# Substitutions in a minibinder against a Methylophaga ATPase

The target was an ATPase from an unclassified Methylophaga.

Target sequence: MSNIYGELITPDTLQIERTLPGPIERVWRYLTEPELRQKWLAAGPMELEMGGEVTLVFNNNSLTTAGDLPPEKYADYGGEHIVRGNITACDPPFLLSYTWPMGDNENSEVRFQLTEHGDKVRLTVTHSRLLKSEQKLSVAGGWHVHLEFLLAQLNNQTPPPFWATHTTLEAEYARLFK

Starting binder: SIYELMTDEELDNALDATFEAARAAMRVAAEILEKDVDERSPKEQKRLEEAQELITFLILTASEIINILEAREAAQ

The predicted pose of the binder on its target:
């Protein structure tokens, strides 16, 4: 009985969960190692210590096929897009969090919590200190589609097309958050 | 496409129905994926594949409807 949709657990915080195949150390590698992380989210190095630098190098066009194009508002984000943040917690293999500057919001933060449930892993993603409705929609849609890619990678499944899914989910979240 | 013939209200209703169907298919897929591969019956594996195909179809349908609605709004 899983809820795969993100929820605003406070007015400024988005939370979304997934049940993933284990072991937990494999899931941890998909959060922390650039070559594994780029399969679902972004490449780029992480210094895994308090205050360490995080560089996320997104290339969302690389997650999908040539016929699946970004909508006009994201046309410039299909190629390389970089997010730079700093580690705020790191307790391998259970907890990773880092800051996520976005536009005029320099202080948003994402937290990844892993817990073991038998041979499965529950991943809880919490993105806090979101200031504007468009940030909440972007974060909800973005984490949802990227987590579908993580789930597909870990289950050796083909994910849905990235941009069509992102477009659909943002529109759906806009209706859900009203 | 058939959607180009619909009013904005008809498209909005179709989009809501498409979202409901996609959510239902996603719940089916998520429940099956909570089992290890070796714990899934052949019926469950086929059901997973059918749900994933349906999800993709519904996502593409929703995306088309959204693009039409956005294009109409931009023209006004």
């Amino acid at each position: 009985m899983s809820n795969i949709y993100g929820e605003l657990i406070t007015p400024d915080t988005l939370q979304i969960e997934r049940t993933l195949p284990g072991p937990i150390e494999r899931v941890w590698r998909y959060l922390t190692e650039p070559e594994l992380r780029q399969k679902w989210l972004a490449a780029g190095p992480m210094e895994l210590e308090m205050g360490g630098e995080v560089t996320l190098v997104f290339n969302n066009n690389s997650l999908t096929t040539a016929g699946d194009l970004p909508p006009e508002k994201y046309a410039d984000y299909g190629g390389e897009h970089i997010v730079r943040g700093n580690i705020t917690a790191c307790d391998p293999p259970f907890l990773l969090s880092y800051t996520w500057p976005m536009g005029d919001n320099e202080n948003s933060e994402v937290r990844f919590q892993l817990t073991e449930h038998g041979d499965k892993v529950r991943l809880t993603v919490t993105h806090s200190r979101l200031l504007k409705s468009e940030q909440k929609l972007s974060v909800a849609g973005g984490w949802h589609v990227h987590l579908e890619f993580l789930l597909a990678q870990l289950n050796n499944q083909t994910p849905p097309p990235f941009w069509a899914t992102h477009t659909t989910l943002e529109a759906e979240y806009a209706r859900l958050f009203k | 496409s058939i959607y180009e013939l619909m009013t904005d209200e008809e498209l909005d209703n179709a989009l809501d129905a498409t979202f409901e169907a996609a959510r239902a298919a996603m719940r089916v897929a998520a429940e099956i994926l909570e089992k290890d591969v070796d714990e899934r019956s052949p019926k469950e594996q086929k059901r997973l594949e059918e749900a994933q195909e349906l999800i993709t179809f519904l996502i593409l349908t929703a995306s088309e409807i959204i693009n039409i609605l956005e294009a109409r709004e931009a023209a006004q």

All structures and changes in binding described here were computed, not measured.

Round 1. The binder substitutions were Glu34 to Arg and Gln52 to Arg. Glu34 had touched target Thr19 and hydrogen-bonded through its backbone to target Lys120, while Gln52 had hydrogen-bonded to target Gln157. Predicted binding was greatly reduced, so the starting design remained the reference. No reliable pose emerged to show why.

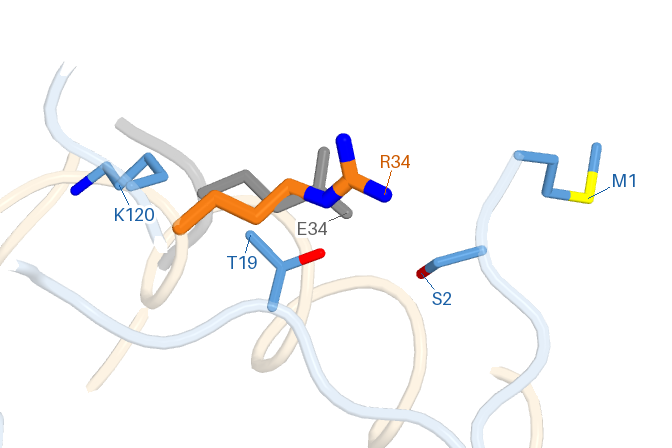
Glu34 to Arg, with the old side chain gray, the new one orange, and target residues including Thr19 and Lys120 blue. These views use one predicted model apiece and draw its polar contacts as dashes; a bond that most other predictions lack is treated as absent in the text.

Round 2. Leu33 to Gln was paired with Ala62 to Ser. The leucine had rested against target Leu151 and Asn155, the alanine against target Thr168. Predicted binding was essentially unchanged, and neither was kept. Ser62 preserved its contact, while Gln33 traded packing for a hydrogen bond to target Gln157, perhaps an even exchange.

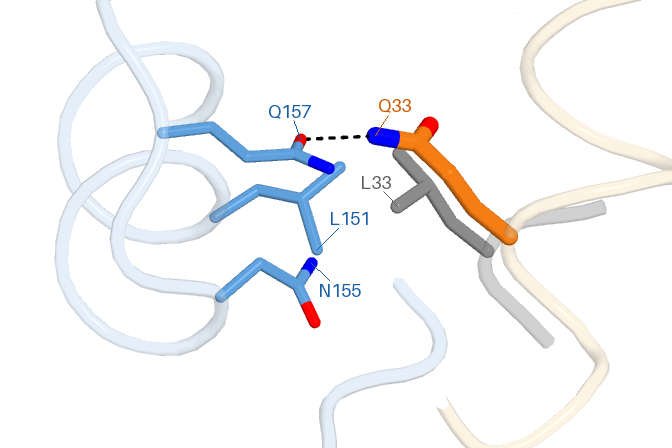
Leu33 to Gln beside target Leu151, Asn155 and Gln157.

Round 3. Val37 to Pro changed a loop residue with no steady target contact, and Ser63 to Ala a helical one touching target Ala164. The modelled interface deteriorated sharply, and the reference stood. The binder could not be placed reliably; proline may have distorted the loop, but neither substitution was tested alone.

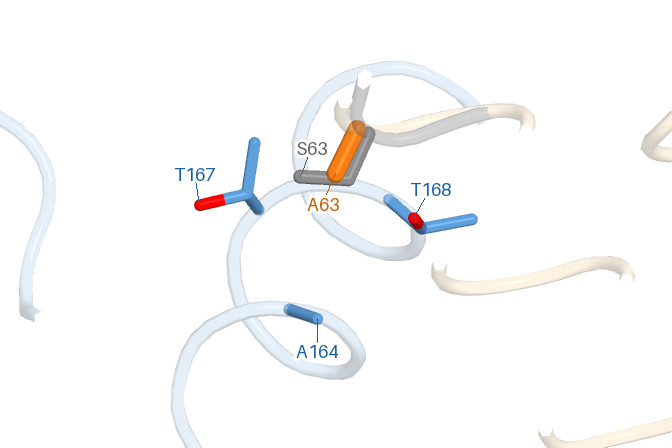
Ser63 to Ala, overlaid on the reference pose, near target Ala164, Thr167 and Thr168.

Round 4. Glu34 to Leu replaced the partner of target Thr19 and Lys120, and Leu60 to Ile a residue grazing target Pro161 and Ala164. Predicted binding fell steeply, and both were discarded. Without a dependable pose, the cause stayed unclear.

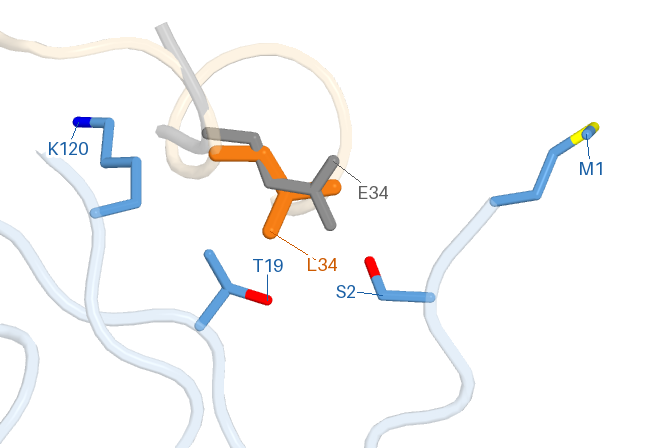
Glu34 to Leu, overlaid on the reference pose, near target Thr19 and Lys120.

Round 5. Phe19 to Met accompanied Glu34 to Arg. The ring had spanned target Thr168, Ala171, Glu172 and Arg175, and the glutamate had met target Thr19 and Lys120. The modelled interface held about level, leaving the reference in place. Met19 retained target Thr168 and Glu172, suggesting that a long hydrophobic side chain could stand in for the ring. Arg34 only brushed target Lys120.

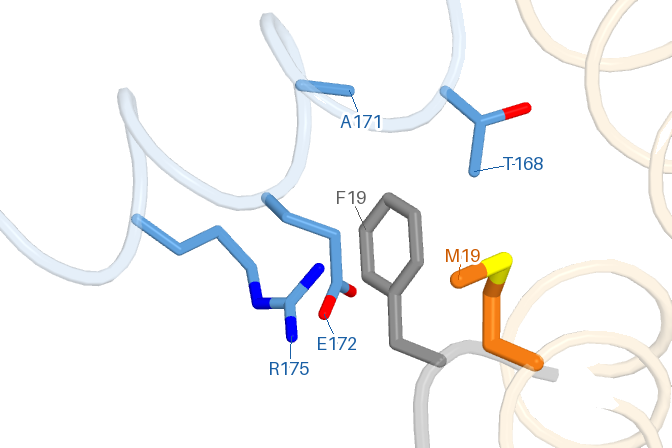
Phe19 to Met among target Thr168, Ala171, Glu172 and Arg175.

Round 6. Asp12 to Ser came with Glu31 to Ile. The aspartate had formed a salt bridge with target Arg175, whereas the glutamate had scarcely reached target Met1. Predicted binding was much reduced, and the pair was dropped. No trustworthy pose resulted, though removing the salt bridge was a plausible contributor.

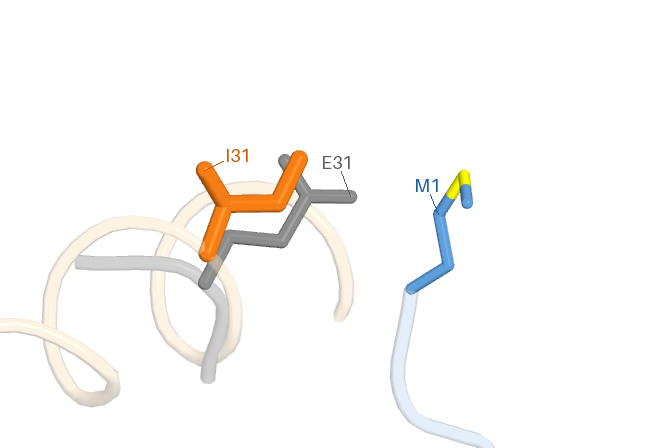
Glu31 to Ile, overlaid on the reference pose, near target Met1.

Round 7. Asn13 to Asp and Ala22 to Arg altered two positions in the binder's first helix, neither in steady contact with the target. The modelled interface improved greatly, and this design became the reference. Arg22 formed a salt bridge with target Glu172, while Asp13 still had no steady partner. Arginine's reach and positive charge offered the likeliest explanation, although its effect was not isolated.

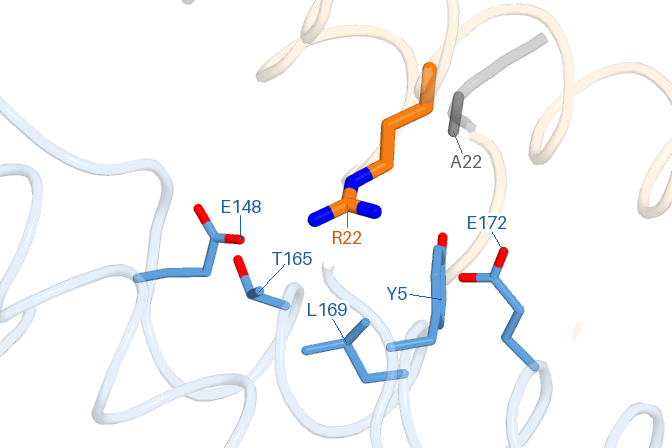
Ala22 to Arg near target Tyr5, Leu169 and Glu172.

Round 8. Arg27 to Lys changed a residue without a steady target partner, and Gln52 to Arg one hydrogen-bonded to target Gln157. Predicted binding hardly moved, so the reference was retained. Lys27 touched target Met1; Arg52 packed against target Gln157, kept that hydrogen bond and added another to the backbone of target Thr158. Contacts lost by binder Ile59 and Ser63 may have offset these gains.

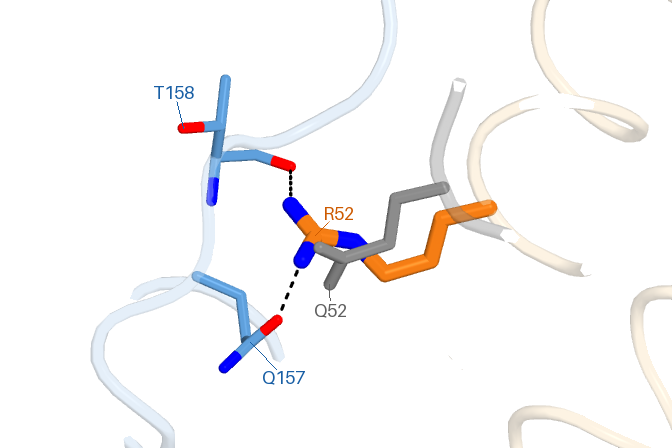
Gln52 to Arg beside target Gln157 and Thr158.

Round 9. Arg22 to Asp was combined with Glu34 to Asp. The old residues had bonded to target Glu172 and Lys120, respectively. A large reduction in predicted binding followed, and neither was adopted. Asp34 kept its backbone hydrogen bond, but Asp22 put a negative charge beside target Glu172, probably turning attraction into repulsion.

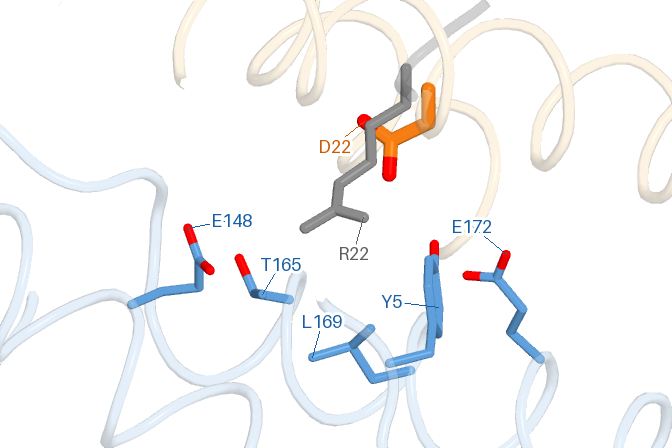
Arg22 to Asp near target Tyr5, Leu169 and Glu172.

Round 10. The substitutions were Arg23 to Leu and Leu48 to Ser. Arg23 had lain against target Tyr5 and formed a salt bridge with target Glu172; Leu48 had grazed target Gln157. The modelled interface deteriorated severely, and the reference stayed. Leu23 kept only the tyrosine contact, and Ser48 had no steady partner. The missing salt bridge seemed the likelier cause.

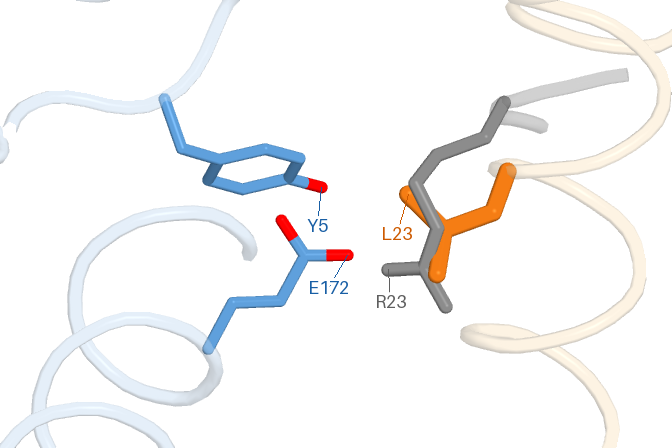
Arg23 to Leu beside target Tyr5 and Glu172.

Round 11. Phe19 to Thr replaced the ring lying along target Thr168, Ala171, Glu172 and Arg175, and Glu34 to Ser the residue bonded to target Lys120. Predicted binding was reduced, and both were set aside. Thr19 barely reached target Glu172, and Ser34 only skimmed the lysine. Threonine was probably too short to cover the ring's patch, though either change could have contributed.

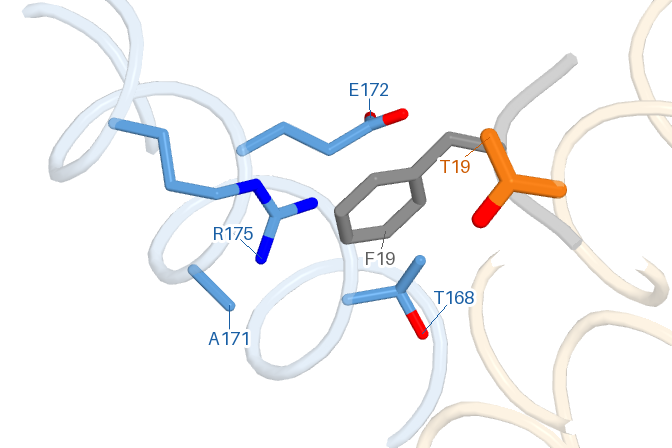
Phe19 to Thr among target Thr168, Ala171, Glu172 and Arg175.

Round 12. Phe19 to Glu changed the same ring, and Arg23 to Lys the partner of target Tyr5 and Glu172. The modelled interface deteriorated, and neither was kept. Glu19 paired with target Arg175 but sat near the like charge of target Glu172, while binder Asp12 and Asp16 lost their bridges to that arginine. Lys23 kept only the tyrosine contact. One new salt bridge apparently could not repay these losses.

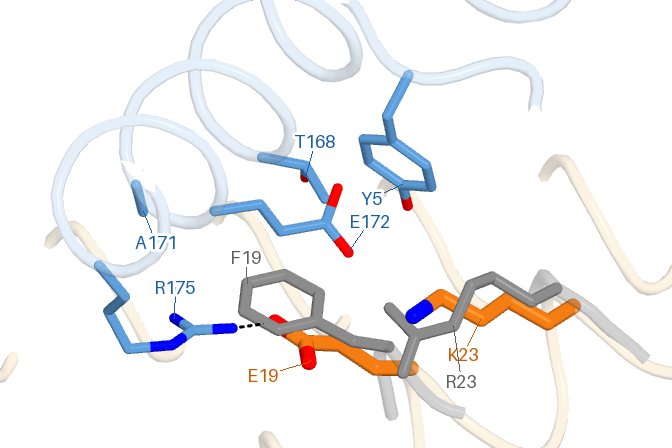
Phe19 to Glu and Arg23 to Lys near target Tyr5, Glu172 and Arg175.

Round 13. Phe19 to Ala was tried with Ile66 to Ser. Both old side chains had covered the same target helix, the isoleucine at Thr167 and Ala171. Predicted binding dropped far below the reference, which was retained. No reliable pose was found, possibly because both binder helices lost hydrophobic bulk at once.

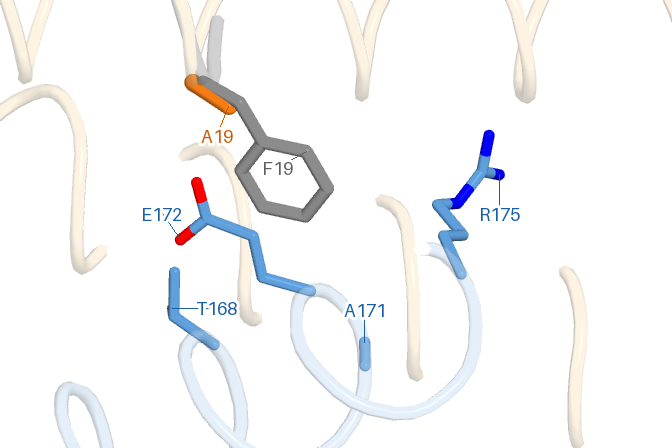
Phe19 to Ala, overlaid on the reference pose, among target Thr168, Ala171, Glu172 and Arg175.

Round 14. Gln52 to Asn shortened the partner of target Gln157, and Ile55 to Val a residue lightly touching target Pro160. With predicted binding about unchanged, the reference stood. Both contacts persisted, suggesting that these positions tolerated smaller side chains of similar chemistry.

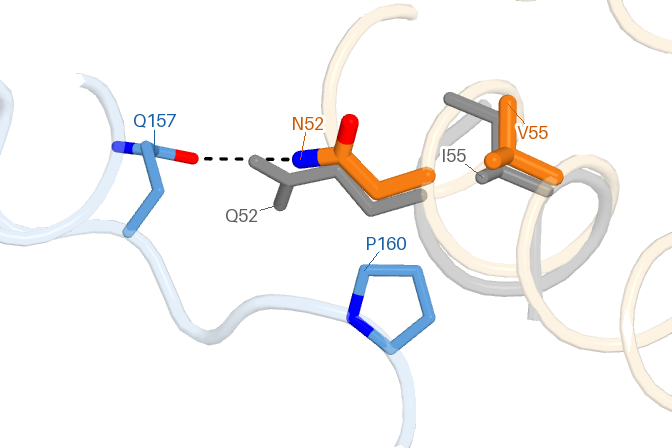
Gln52 to Asn and Ile55 to Val near target Gln157 and Pro160.

Round 15. Gln52 to Arg was paired with Ser63 to Leu. The glutamine had bonded to target Gln157, and the serine had touched target Ala164. Predicted binding improved, making this the new reference. Leu63 covered target Ala164, Thr167 and Thr168, whose methyl groups suit a nonpolar partner. Arg52 repeated its contacts from the neutral round 8, so leucine was the likelier source of the gain, though it was never tested alone.

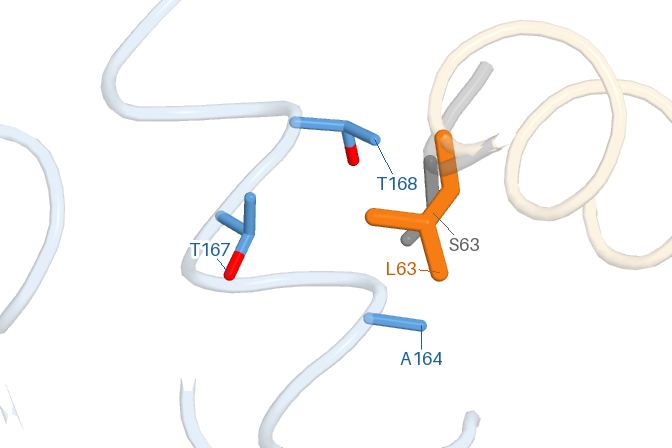
Ser63 to Leu beside target Ala164, Thr167 and Thr168.

Round 16. Asp36 to Pro came with Ile59 to Val. The aspartate had formed a salt bridge with target Lys120 near the like-charged target Asp119, and the isoleucine had contacted target Ala164 and Thr165. The modelled interface deteriorated, and both were discarded. Pro36 touched target Pro21, and Val59 kept only the alanine contact. Binder Glu34 took over the salt bridge, so thinner packing or a stiffer loop may have been responsible.

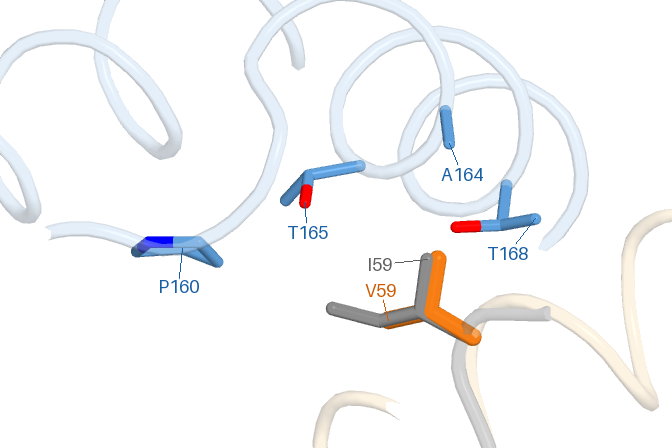
Ile59 to Val near target Pro160, Ala164, Thr165 and Thr168.

The best design came from round 15 and carried Asn13 to Asp, Ala22 to Arg, Gln52 to Arg and Ser63 to Leu. Its interface was modelled with confidence, and its predicted binding was greatly improved over the start.

Final binder: SIYELMTDEELDDALDATFEARRAAMRVAAEILEKDVDERSPKEQKRLEEARELITFLILTALEIINILEAREAAQ

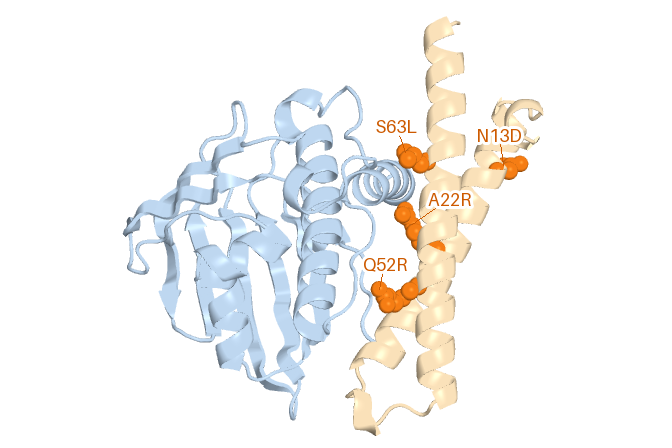
The final complex, with the target pale blue, the binder pale orange and the substituted side chains as orange spheres.

The predictions favored a binder that gripped the target helix from Ala164 to Arg175 with both charge and packing. Arginines at binder positions 22 and 23 met target Glu172, and aspartates at 12 and 16 met target Arg175. Packing appeared to call for a large hydrophobic residue at binder position 19, Phe or Met, with Leu at 63 and Ile at 59 and 66. Binder position 52 accepted several hydrogen-bonding side chains facing target Gln157. Because substitutions came in pairs, the warnings were inferences: avoid acids beside target Glu172, removal of the salt bridges, small residues at the packing positions, and proline in the binder's loop.